# Nanobody edits against V-type ATP synthase subunit E

The target is bacterial V-type ATP synthase subunit E: MGYRELLQALEEEVGRQVRELQEQARREGQRLLEETRREVAVEREAVLTRERRRFEEEAGRALSRARLEQERGLLGEKRRLLAELRREAEARLPGLGEATLLARLADELVPELGDGPLEFRVDKGQEEYLRQHLSQRHPGLLLRATITGAADRCGGVKVSLAGRQLLDNTLPSRLQKAWPLLEGGIATILFGEGDGGV

The starting nanobody, numbered sequentially like the target: QVQLVESGGGVVQAGGSLRLSCAASGSTFLYLLWAWYRQAPGNVRRLVAAIASVRGRTNYEDSVRGRFTISRDNAENTVSLQMNSLKPEDTAIYYCNVKYIDFLLPYLESSWGQGTQVTVSS

The two are predicted to dock like this:
């Protein structure tokens, strides 16, 4: 075998090996590009899905917060209006102009009076009417009772029990106790709701 | 007891206007809420508009919002309903209502007017 033929065979073999390596590299490069594109697409979709969910959650929380603020604002309006109506009622409470009103308010207290000394307080000018009513309706009560006209109008009757306990049956006190029961009807009409506010 | 007198009803063509008025008389402690209701033939009486005696808070039925305006005059004990852009669907008997409290009663008292006819022709 001649030296020239051996060199030519070696050159052909190296050439073949070079072409084989180049084709293998190209196929591996294409495979890596396809895998990378697939991986990037998966990562891109994961990021987009995560970000879309994050925006949707943020929007949902913002809407819920806005609705809560609106509800708080409406509740504040309702409270202010009802409080103003109550203050107006309290400012307009007449002194008892009718003696029959006073008699009814006094009679309501009698069962609660106990046995000690009593001091009745009424509006100035109502003392004698109350005295006459109690003497007729509740015999013997005045033996332990005094009746005093208040310098300021109290709008009903108060009774001091042995100087320690005060029973208050005035129109302001009655309004305060009744007000929670009155509110529901007004609120339903003005705010269009069966607000059980309880 | 509070008594109510309505006025201002009548017949009007669609797109026209009417002003209802209602005056309260009688003895009470405090007026709390004025309202107008209406009753179409074969239907129940329904709220049209309401106004509080303080702060001017109002409520309107959705079908009249922007067309009707309720107002009150506390000094005259009067409530009014300005009705604009009237439609045939607004044809009804309109009733004035007031809610109030009295000296001894812890209840929300209510008084009604006799009603005034409003007729809207097409």
């Amino acid at each position: 075998m001649g030296y020239r033929e051996l060199l030519q065979a070696l050159e052909e073999e190296v050439g073949r090996q070079v072409r084989e390596l180049q084709e293998q590299a190209r196929r591996e490069g294409q495979r890596l590009l396809e895998e990378t594109r697939r991986e990037v697409a998966v990562e891109r979709e994961a990021v987009l899905t995560r970000e879309r969910r994050r925006f949707e959650e943020e929007a949902g929380r913002a809407l819920s917060r806005a609705r809560l603020e609106q509800e708080r604002g409406l509740l504040g309006e309702k409270r202010r209006l009802l409080a103003e109506l109550r203050r107006e009622a309290e400012a307009r409470l007449p002194g008892l102009g009718e003696a029959t009103l006073l008699a009814r308010l006094a009679d309501e207290l009698v069962p609660e009076l106990g046995d000690g000394p009593l001091e009745f307080r009424v509006d100035k000018g109502q003392e004698e009417y109350l005295r006459q009513h109690l003497s007729q309706r509740h015999p013997g009560l005045l033996l332990r009772a005094t009746i005093t006209g208040a310098a300021d109008r109290c709008g009903g009757v108060k009774v001091s029990l042995a100087g320690r306990q005060l029973l208050d049956n005035t129109l302001p006190s009655r309004l305060q106790k009744a007000w929670p029961l009155l509110e529901g009807g007004i609120a339903t009409i003005l705010f269009g709701e069966g607000d059980g506010g309880v | 007891q509070v008594q109510l007198v309505e006025s201002g009803g009548g017949v009007v063509q669609a797109g026209g206007s009417l002003r209802l008025s209602c005056a309260a008389s009688g003895s009470t402690f405090l007026y709390l809420l004025w309202a107008w209701y209406r009753q179409a033939p074969g239907n129940v009486r329904r709220l049209v508009a309401a106004i509080a005696s303080v702060r001017g808070r109002t409520n309107y039925e959705d079908s009249v919002r922007g067309r009707f305006t309720i107002s009150r005059d506390n000094a005259e004990n009067t409530v009014s309903l300005q009705m604009n852009s009237l439609k045939p669907e607004d044809t009804a008997i309109y009733y004035c209502n007031v809610k109030y409290i009295d000296f001894l009663l812890p209840y929300l008292e209510s008084s009604w007017g006799q009603g005034t006819q409003v007729t809207v022709s097409s």

All structures and binding outcomes here are computed, and none has been tested by experiment.

## Loop contacts along the target's helices

Q: Binder N59 hydrogen-bonds to target I189's backbone and touches L190, while CDR3's L108 lies against target L182 and I186. What do N59T and L108Y do to the interaction?

A: Nothing notable; the predicted interaction holds, and the starting design remains the template for further edits. The binder repositions, with T59 only grazing target G197 and Y108 hydrogen-bonding to the backbone around G185. Gains and losses may cancel.

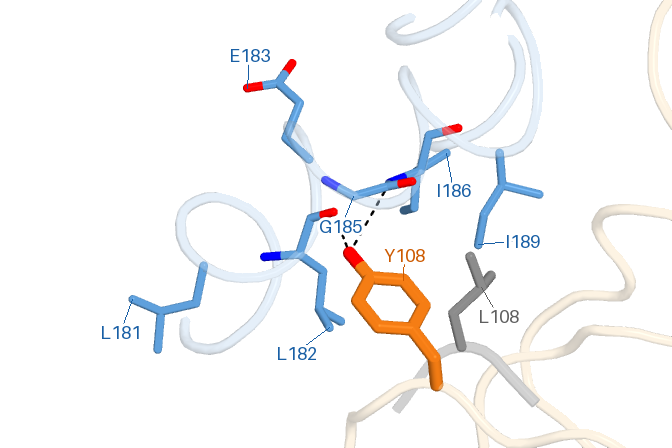
L108Y near target L182, G185 and I186, with the old side chain gray, the new one orange and target residues blue. Dashes in these pictures mark polar contacts in a single prediction; only those that persist from model to model count as bonds in the text.

Q: CDR1's L30 rests against target E88, A89 and R92. Does the L30K candidate bind more or less avidly than the template?

A: Far less avidly, the prediction says, so it is dropped. No reliable binding arrangement emerges. Lysine's positive charge may sit badly beside target R92, despite the nearby E88.

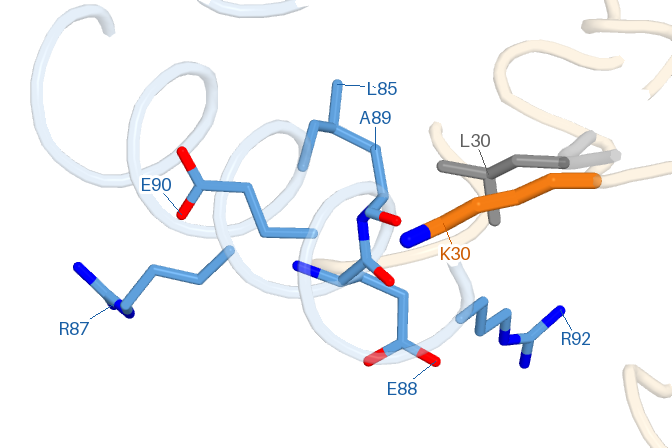
L30K overlaid on the template's pose, near target E88, A89 and R92.

Q: Binder L30 occupies that same patch, and CDR2's R55 forms a salt bridge with target E84 while touching R80 and L81. Do L30Y and R55L make the binder stickier?

A: No, it is predicted to be less sticky, and the template stays. Y30 reaches target A89, L93 and L96, while L55 meets E84, L85 and E88. A bulky ring or a greasy side chain between glutamates could be responsible.

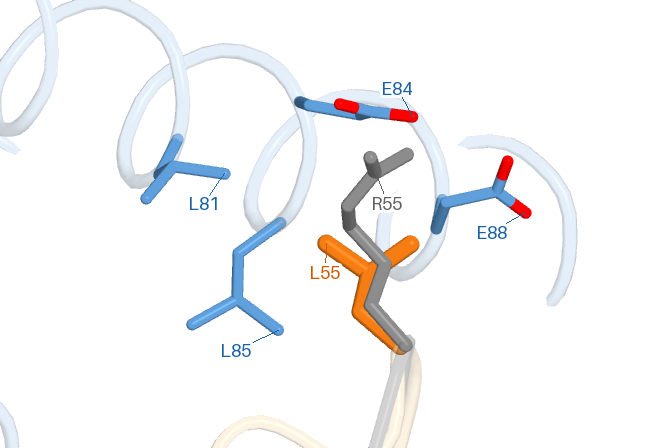
R55L near target E84, L85 and E88, with the old binder overlaid on the new pose.

## CDR2 and the neighbouring loops

Q: Neither CDR2's G56 nor CDR3's E109 keeps in contact with the target. Is the binder improved by G56D and E109G?

A: It appears so: predicted binding improves, and this candidate becomes the template. Neither new residue settles against the target, but the binder shifts, bringing its F29 to target L96 and L175. The effect seems indirect, perhaps through loop shape, and cannot be assigned to either edit.

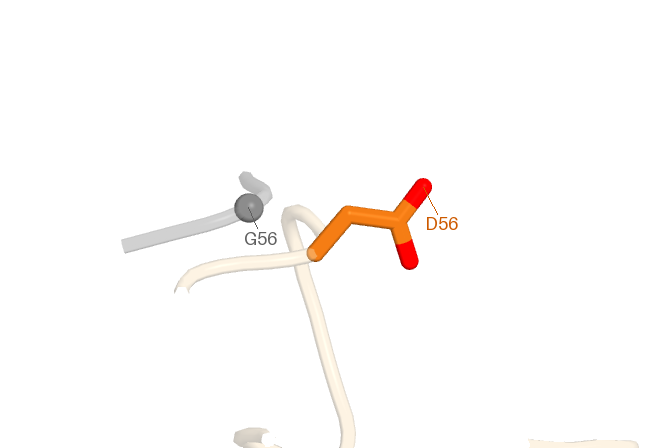
G56D, with no target residue close enough to show.

Q: Binder R57 now forms a salt bridge with target E77, touches L81 and hydrogen-bonds to V198's backbone. CDR3's I101 meets target I186. Are R57F and I101M an upgrade or a downgrade?

A: A predicted downgrade, so neither is kept. F57 lies against target L81 and F191 without the polar links, and M101 moves to L175 and L182. Either rearrangement could carry the cost.

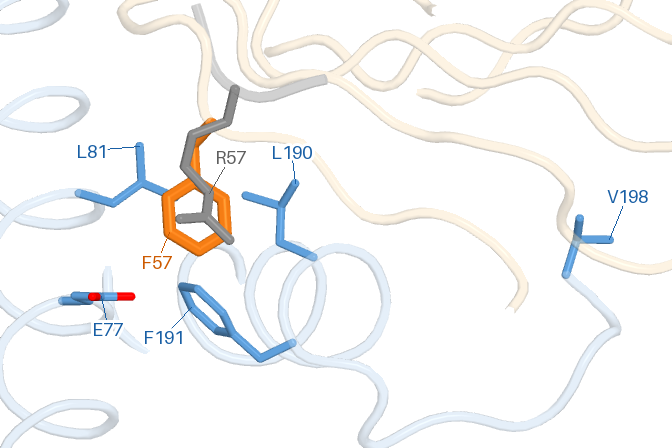
R57F among target E77, L81, F191 and V198.

Q: Binder L30 spans target L85, E88, A89 and R92, and binder R57 links to target E77 and V198. What would happen if L30H and R57L were introduced?

A: Probably little change in predicted binding, so the template stands. H30 retains target E88 and A89, and L57 retains L81 and V198. Arginine's polar links look dispensable here, though new CDR3 contacts may compensate.

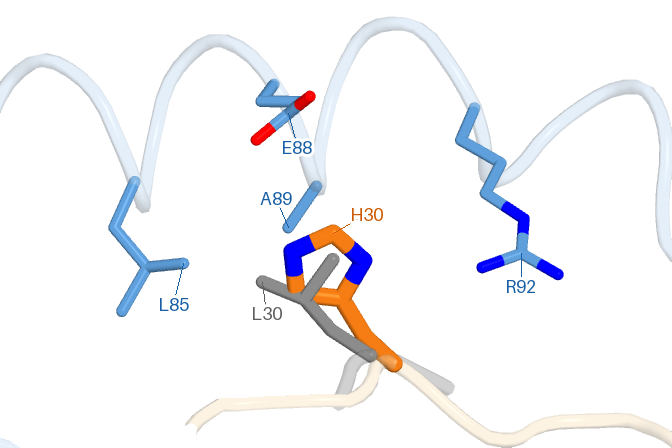
L30H beside target L85, E88, A89 and R92.

Q: CDR1's L33 touches target I189, L190 and V198, and CDR3's K99 also meets I189. What do L33F and K99M do to the interaction?

A: They loosen it in the model and are discarded. Both new residues touch target I189, but F33 loses L190 and V198. The rigid ring may fit poorly, although removing lysine's charge could also matter.

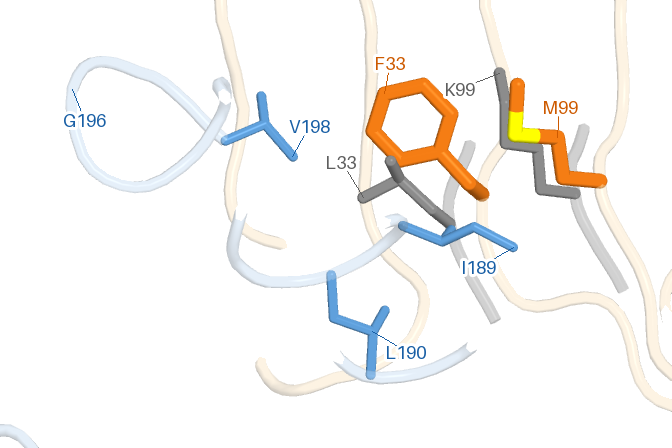
L33F and K99M near target I189, L190 and V198.

Q: Binder L30 covers the target helix from L85 to R92, and binder L108 touches target L182 and G185. With L30N and L108P, is binding more or less avid?

A: About equally avid, by prediction, leaving the template unchanged. In a shifted arrangement, N30 meets target A89 and R92, and P108 meets L181 and L182. Position 30 apparently need not be hydrophobic.

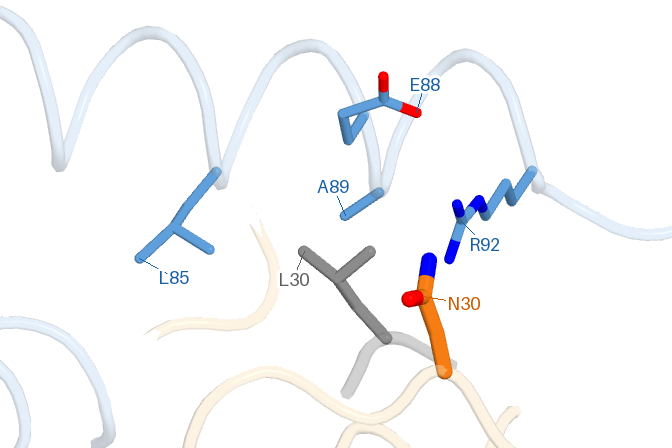
L30N beside target L85, E88, A89 and R92.

Q: Binder R55 pairs with target E84 and touches L81, but also lies near the positively charged R80. CDR3's Y107 only brushes target L182. Do R55G and Y107S make the binder stickier?

A: Yes, it is predicted to be stickier, and both enter the template. G55 and S107 make only faint contact, while binder L32 gains target I189 and binder F103 gains A89. Relief of charge repulsion or trimming of bulk may help, but the edits are not tested separately.

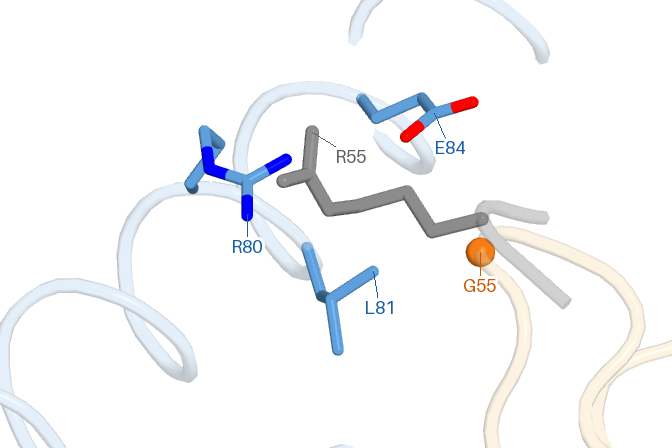
R55G near target R80, L81 and E84.

## Around the target's C-terminal tail

Q: CDR2's A50 sits against target G196. Is the binder improved by A50G?

A: It appears not; predicted binding is much the same, and alanine stays. G50 just skims target G196 and V198, suggesting that the lost methyl group contributes little.

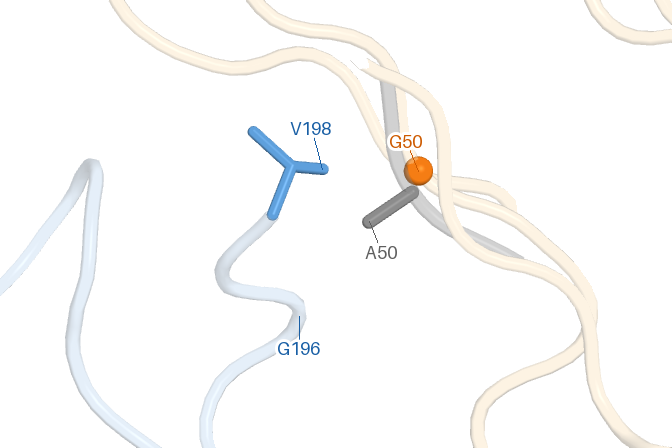
A50G near target G196 and V198.

Q: Binder A50 touches target G196, and CDR3's P106 rests on target A178. Are A50F and P106L an upgrade or a downgrade?

A: Neither; the prediction is a sideways move, and the template is retained. F50 grazes target G194, L106 adds R174, and the binder's hydrogen bonds to G197 and V198 disappear. The glycine-rich tail may simply move to accommodate the ring.

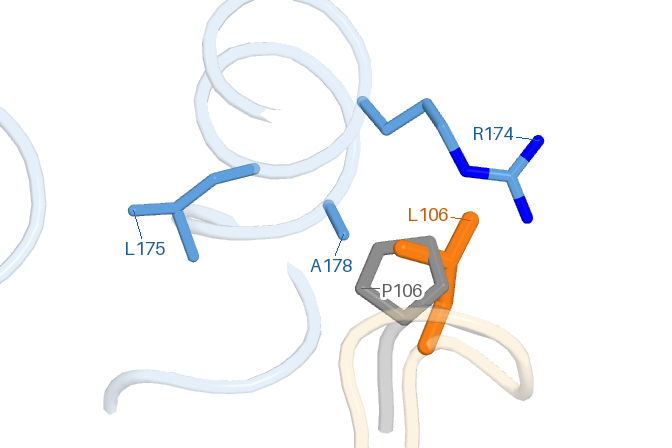
P106L near target R174, L175 and A178.

Q: Binder L33 nestles against target I189, G196 and V198. Suppose L33M were introduced: what would happen?

A: Binding is expected to change little, so leucine stays. M33 reaches target I189, L190, G197 and V198. Flexible, nonpolar methionine seems an adequate substitute on this hydrophobic patch.

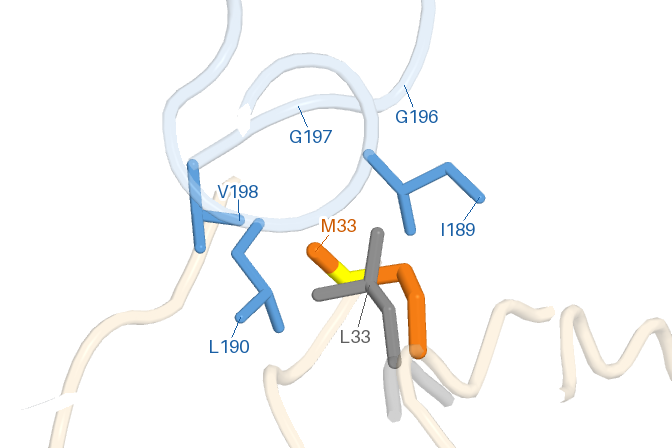
L33M among target I189, L190, G197 and V198.

## CDR3 and its supporting contacts

Q: CDR1's L32 contacts target L85, I186 and I189, while CDR3's F103 contacts target A89 and L93. What do L32G and F103Y do to the interaction?

A: They loosen it sharply in the prediction and are set aside. The model finds no convincing placement for the binder. Glycine removes a side chain bridging target helices, and tyrosine brings a hydroxyl to a greasy site; either could be costly.

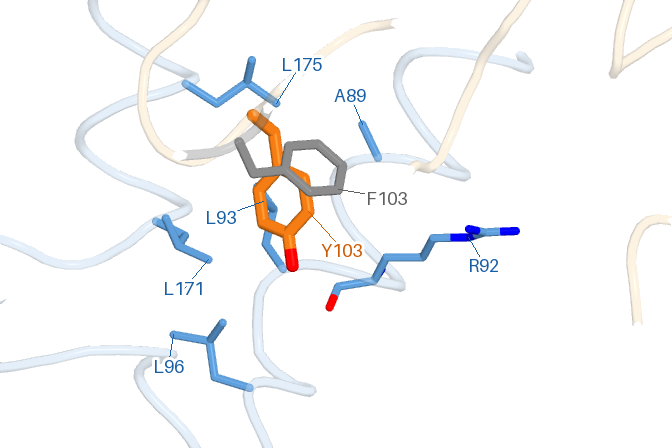
F103Y overlaid on the template's pose, near target A89, L93 and L96.

Q: Binder R57 touches target L81 and hydrogen-bonds to V198's backbone, and binder F103 lies against target A89 and L93. Does the candidate with R57K and F103Y bind more or less avidly?

A: Less avidly, as modelled, so the template stays. The binder moves, taking K57 to target L81, L190 and F191, and Y103 to L101, L171 and R174. Tyrosine features in both weakened candidates, which casts suspicion on it without isolating it.

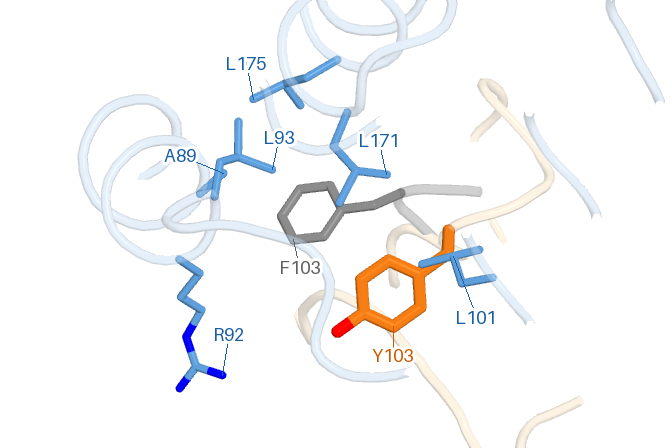
F103Y among target A89, L93, L101 and L171.

Q: Binder F103 rests on target A89 and L93. Does F103L alone make the binder stickier?

A: Yes, stickier by prediction, and this becomes the template. L103 fits against target A89, R92 and L96, while binder I101 gains W179 and binder S27 gains a backbone hydrogen bond to R92. A smaller, branched hydrophobe probably lets the loops seat better.

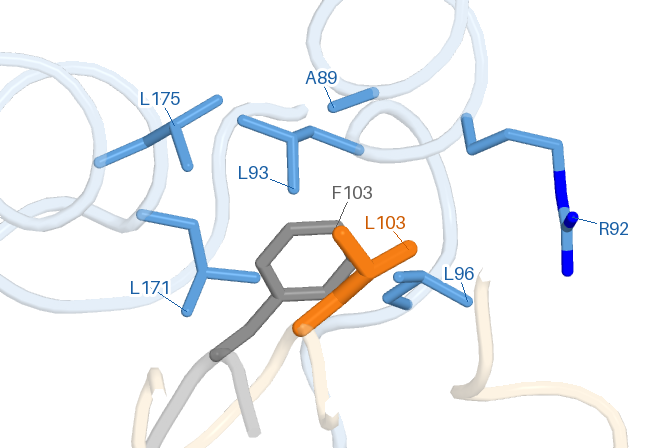
F103L among target A89, R92, L93 and L96.

Q: Binder R57 touches target F191 and V198 and hydrogen-bonds to the latter's backbone. Is the binder improved by R57V?

A: It appears not; computed binding hardly changes, and arginine is retained. V57 merely brushes target L81, so arginine's contacts seem to contribute little overall.

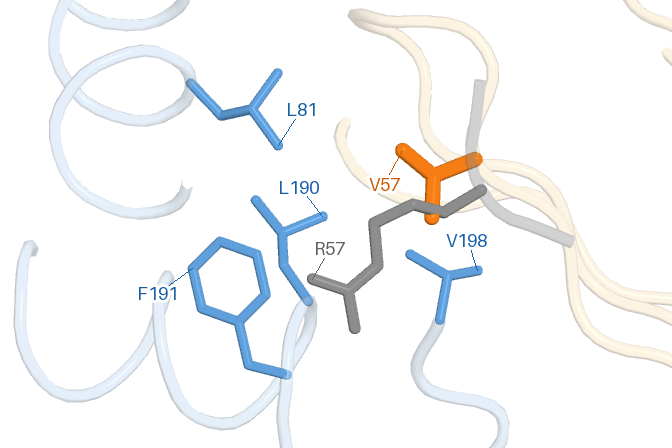
R57V near target L81, F191 and V198.

Q: Binder L103 sits against target A89, R92 and L96. Is L103G an upgrade or a downgrade?

A: A large predicted downgrade, so leucine stays. G103 scarcely reaches target L93 and L96, the binder shifts, and its L32 loses target L85 and I189. Glycine probably leaves a hydrophobic site unfilled and makes the loop floppier.

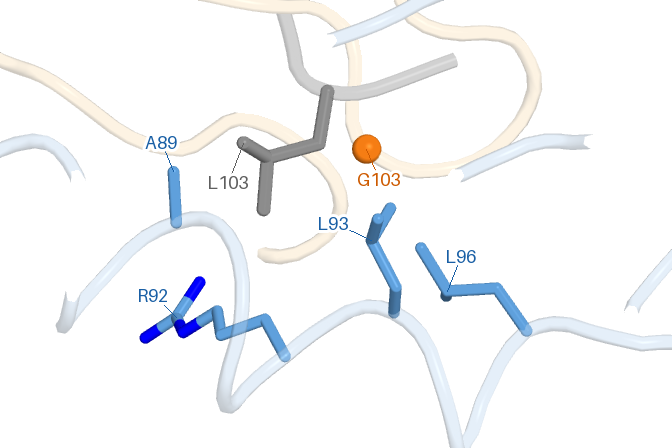
L103G near target A89, R92, L93 and L96.

Q: Binder L108 lies along target L182, G185 and I186. What would happen if L108Y were introduced on its own?

A: Predicted binding would weaken greatly, so the edit is not kept. Y108 moves to target A178 and L181, and CDR1 loses its backbone hydrogen bonds to R92. Tyrosine was tolerated alongside N59T in the starting design, so its fit probably depends on the surrounding residues and binding arrangement.

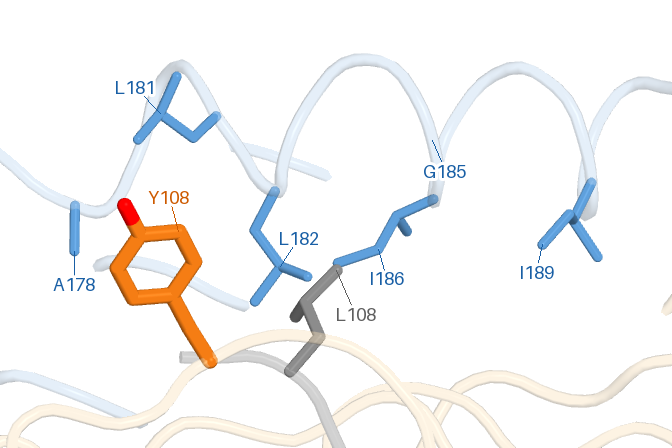
L108Y near target A178, L181, L182 and I186.

## The whole interface

The best design carries R55G, G56D, F103L, Y107S and E109G, and is predicted to bind far better than the start: QVQLVESGGGVVQAGGSLRLSCAASGSTFLYLLWAWYRQAPGNVRRLVAAIASVGDRTNYEDSVRGRFTISRDNAENTVSLQMNSLKPEDTAIYYCNVKYIDLLLPSLGSSWGQGTQVTVSS

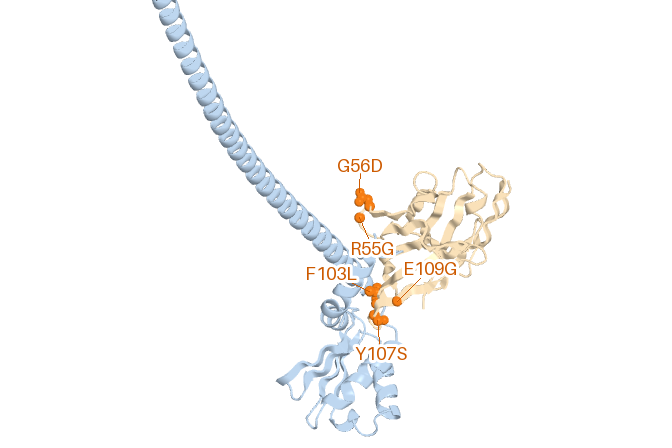
The final complex, with the target pale blue, the binder pale orange and side chains that differ from the start as orange spheres.

The predictions favor aliphatic side chains against this target's largely hydrophobic helical surface. The clearest case is binder position 103, where leucine, beside target A89, R92 and L96, outperforms both phenylalanine and glycine. Binder L108 covers target L182 to I186, L32 bridges L85, I186 and I189, and leucine or methionine at 33 meets I189 and the tail. Backbone hydrogen bonds to target R92 and R174 complete the modelled grip.

Binder position 50 is permissive, 57 accepts valine, and 30 accepts histidine or asparagine in the pairs tried. The salt bridge from 55 is unnecessary, and the retained edits at 55, 56, 107 and 109 are supported only as pairs.

The predictions argue against lysine at 30, glycine at 103 and, in the final setting, tyrosine at 108. Glycine at 32, phenylalanine at 33 and tyrosine at 103 also warrant caution, though each appears only alongside another edit.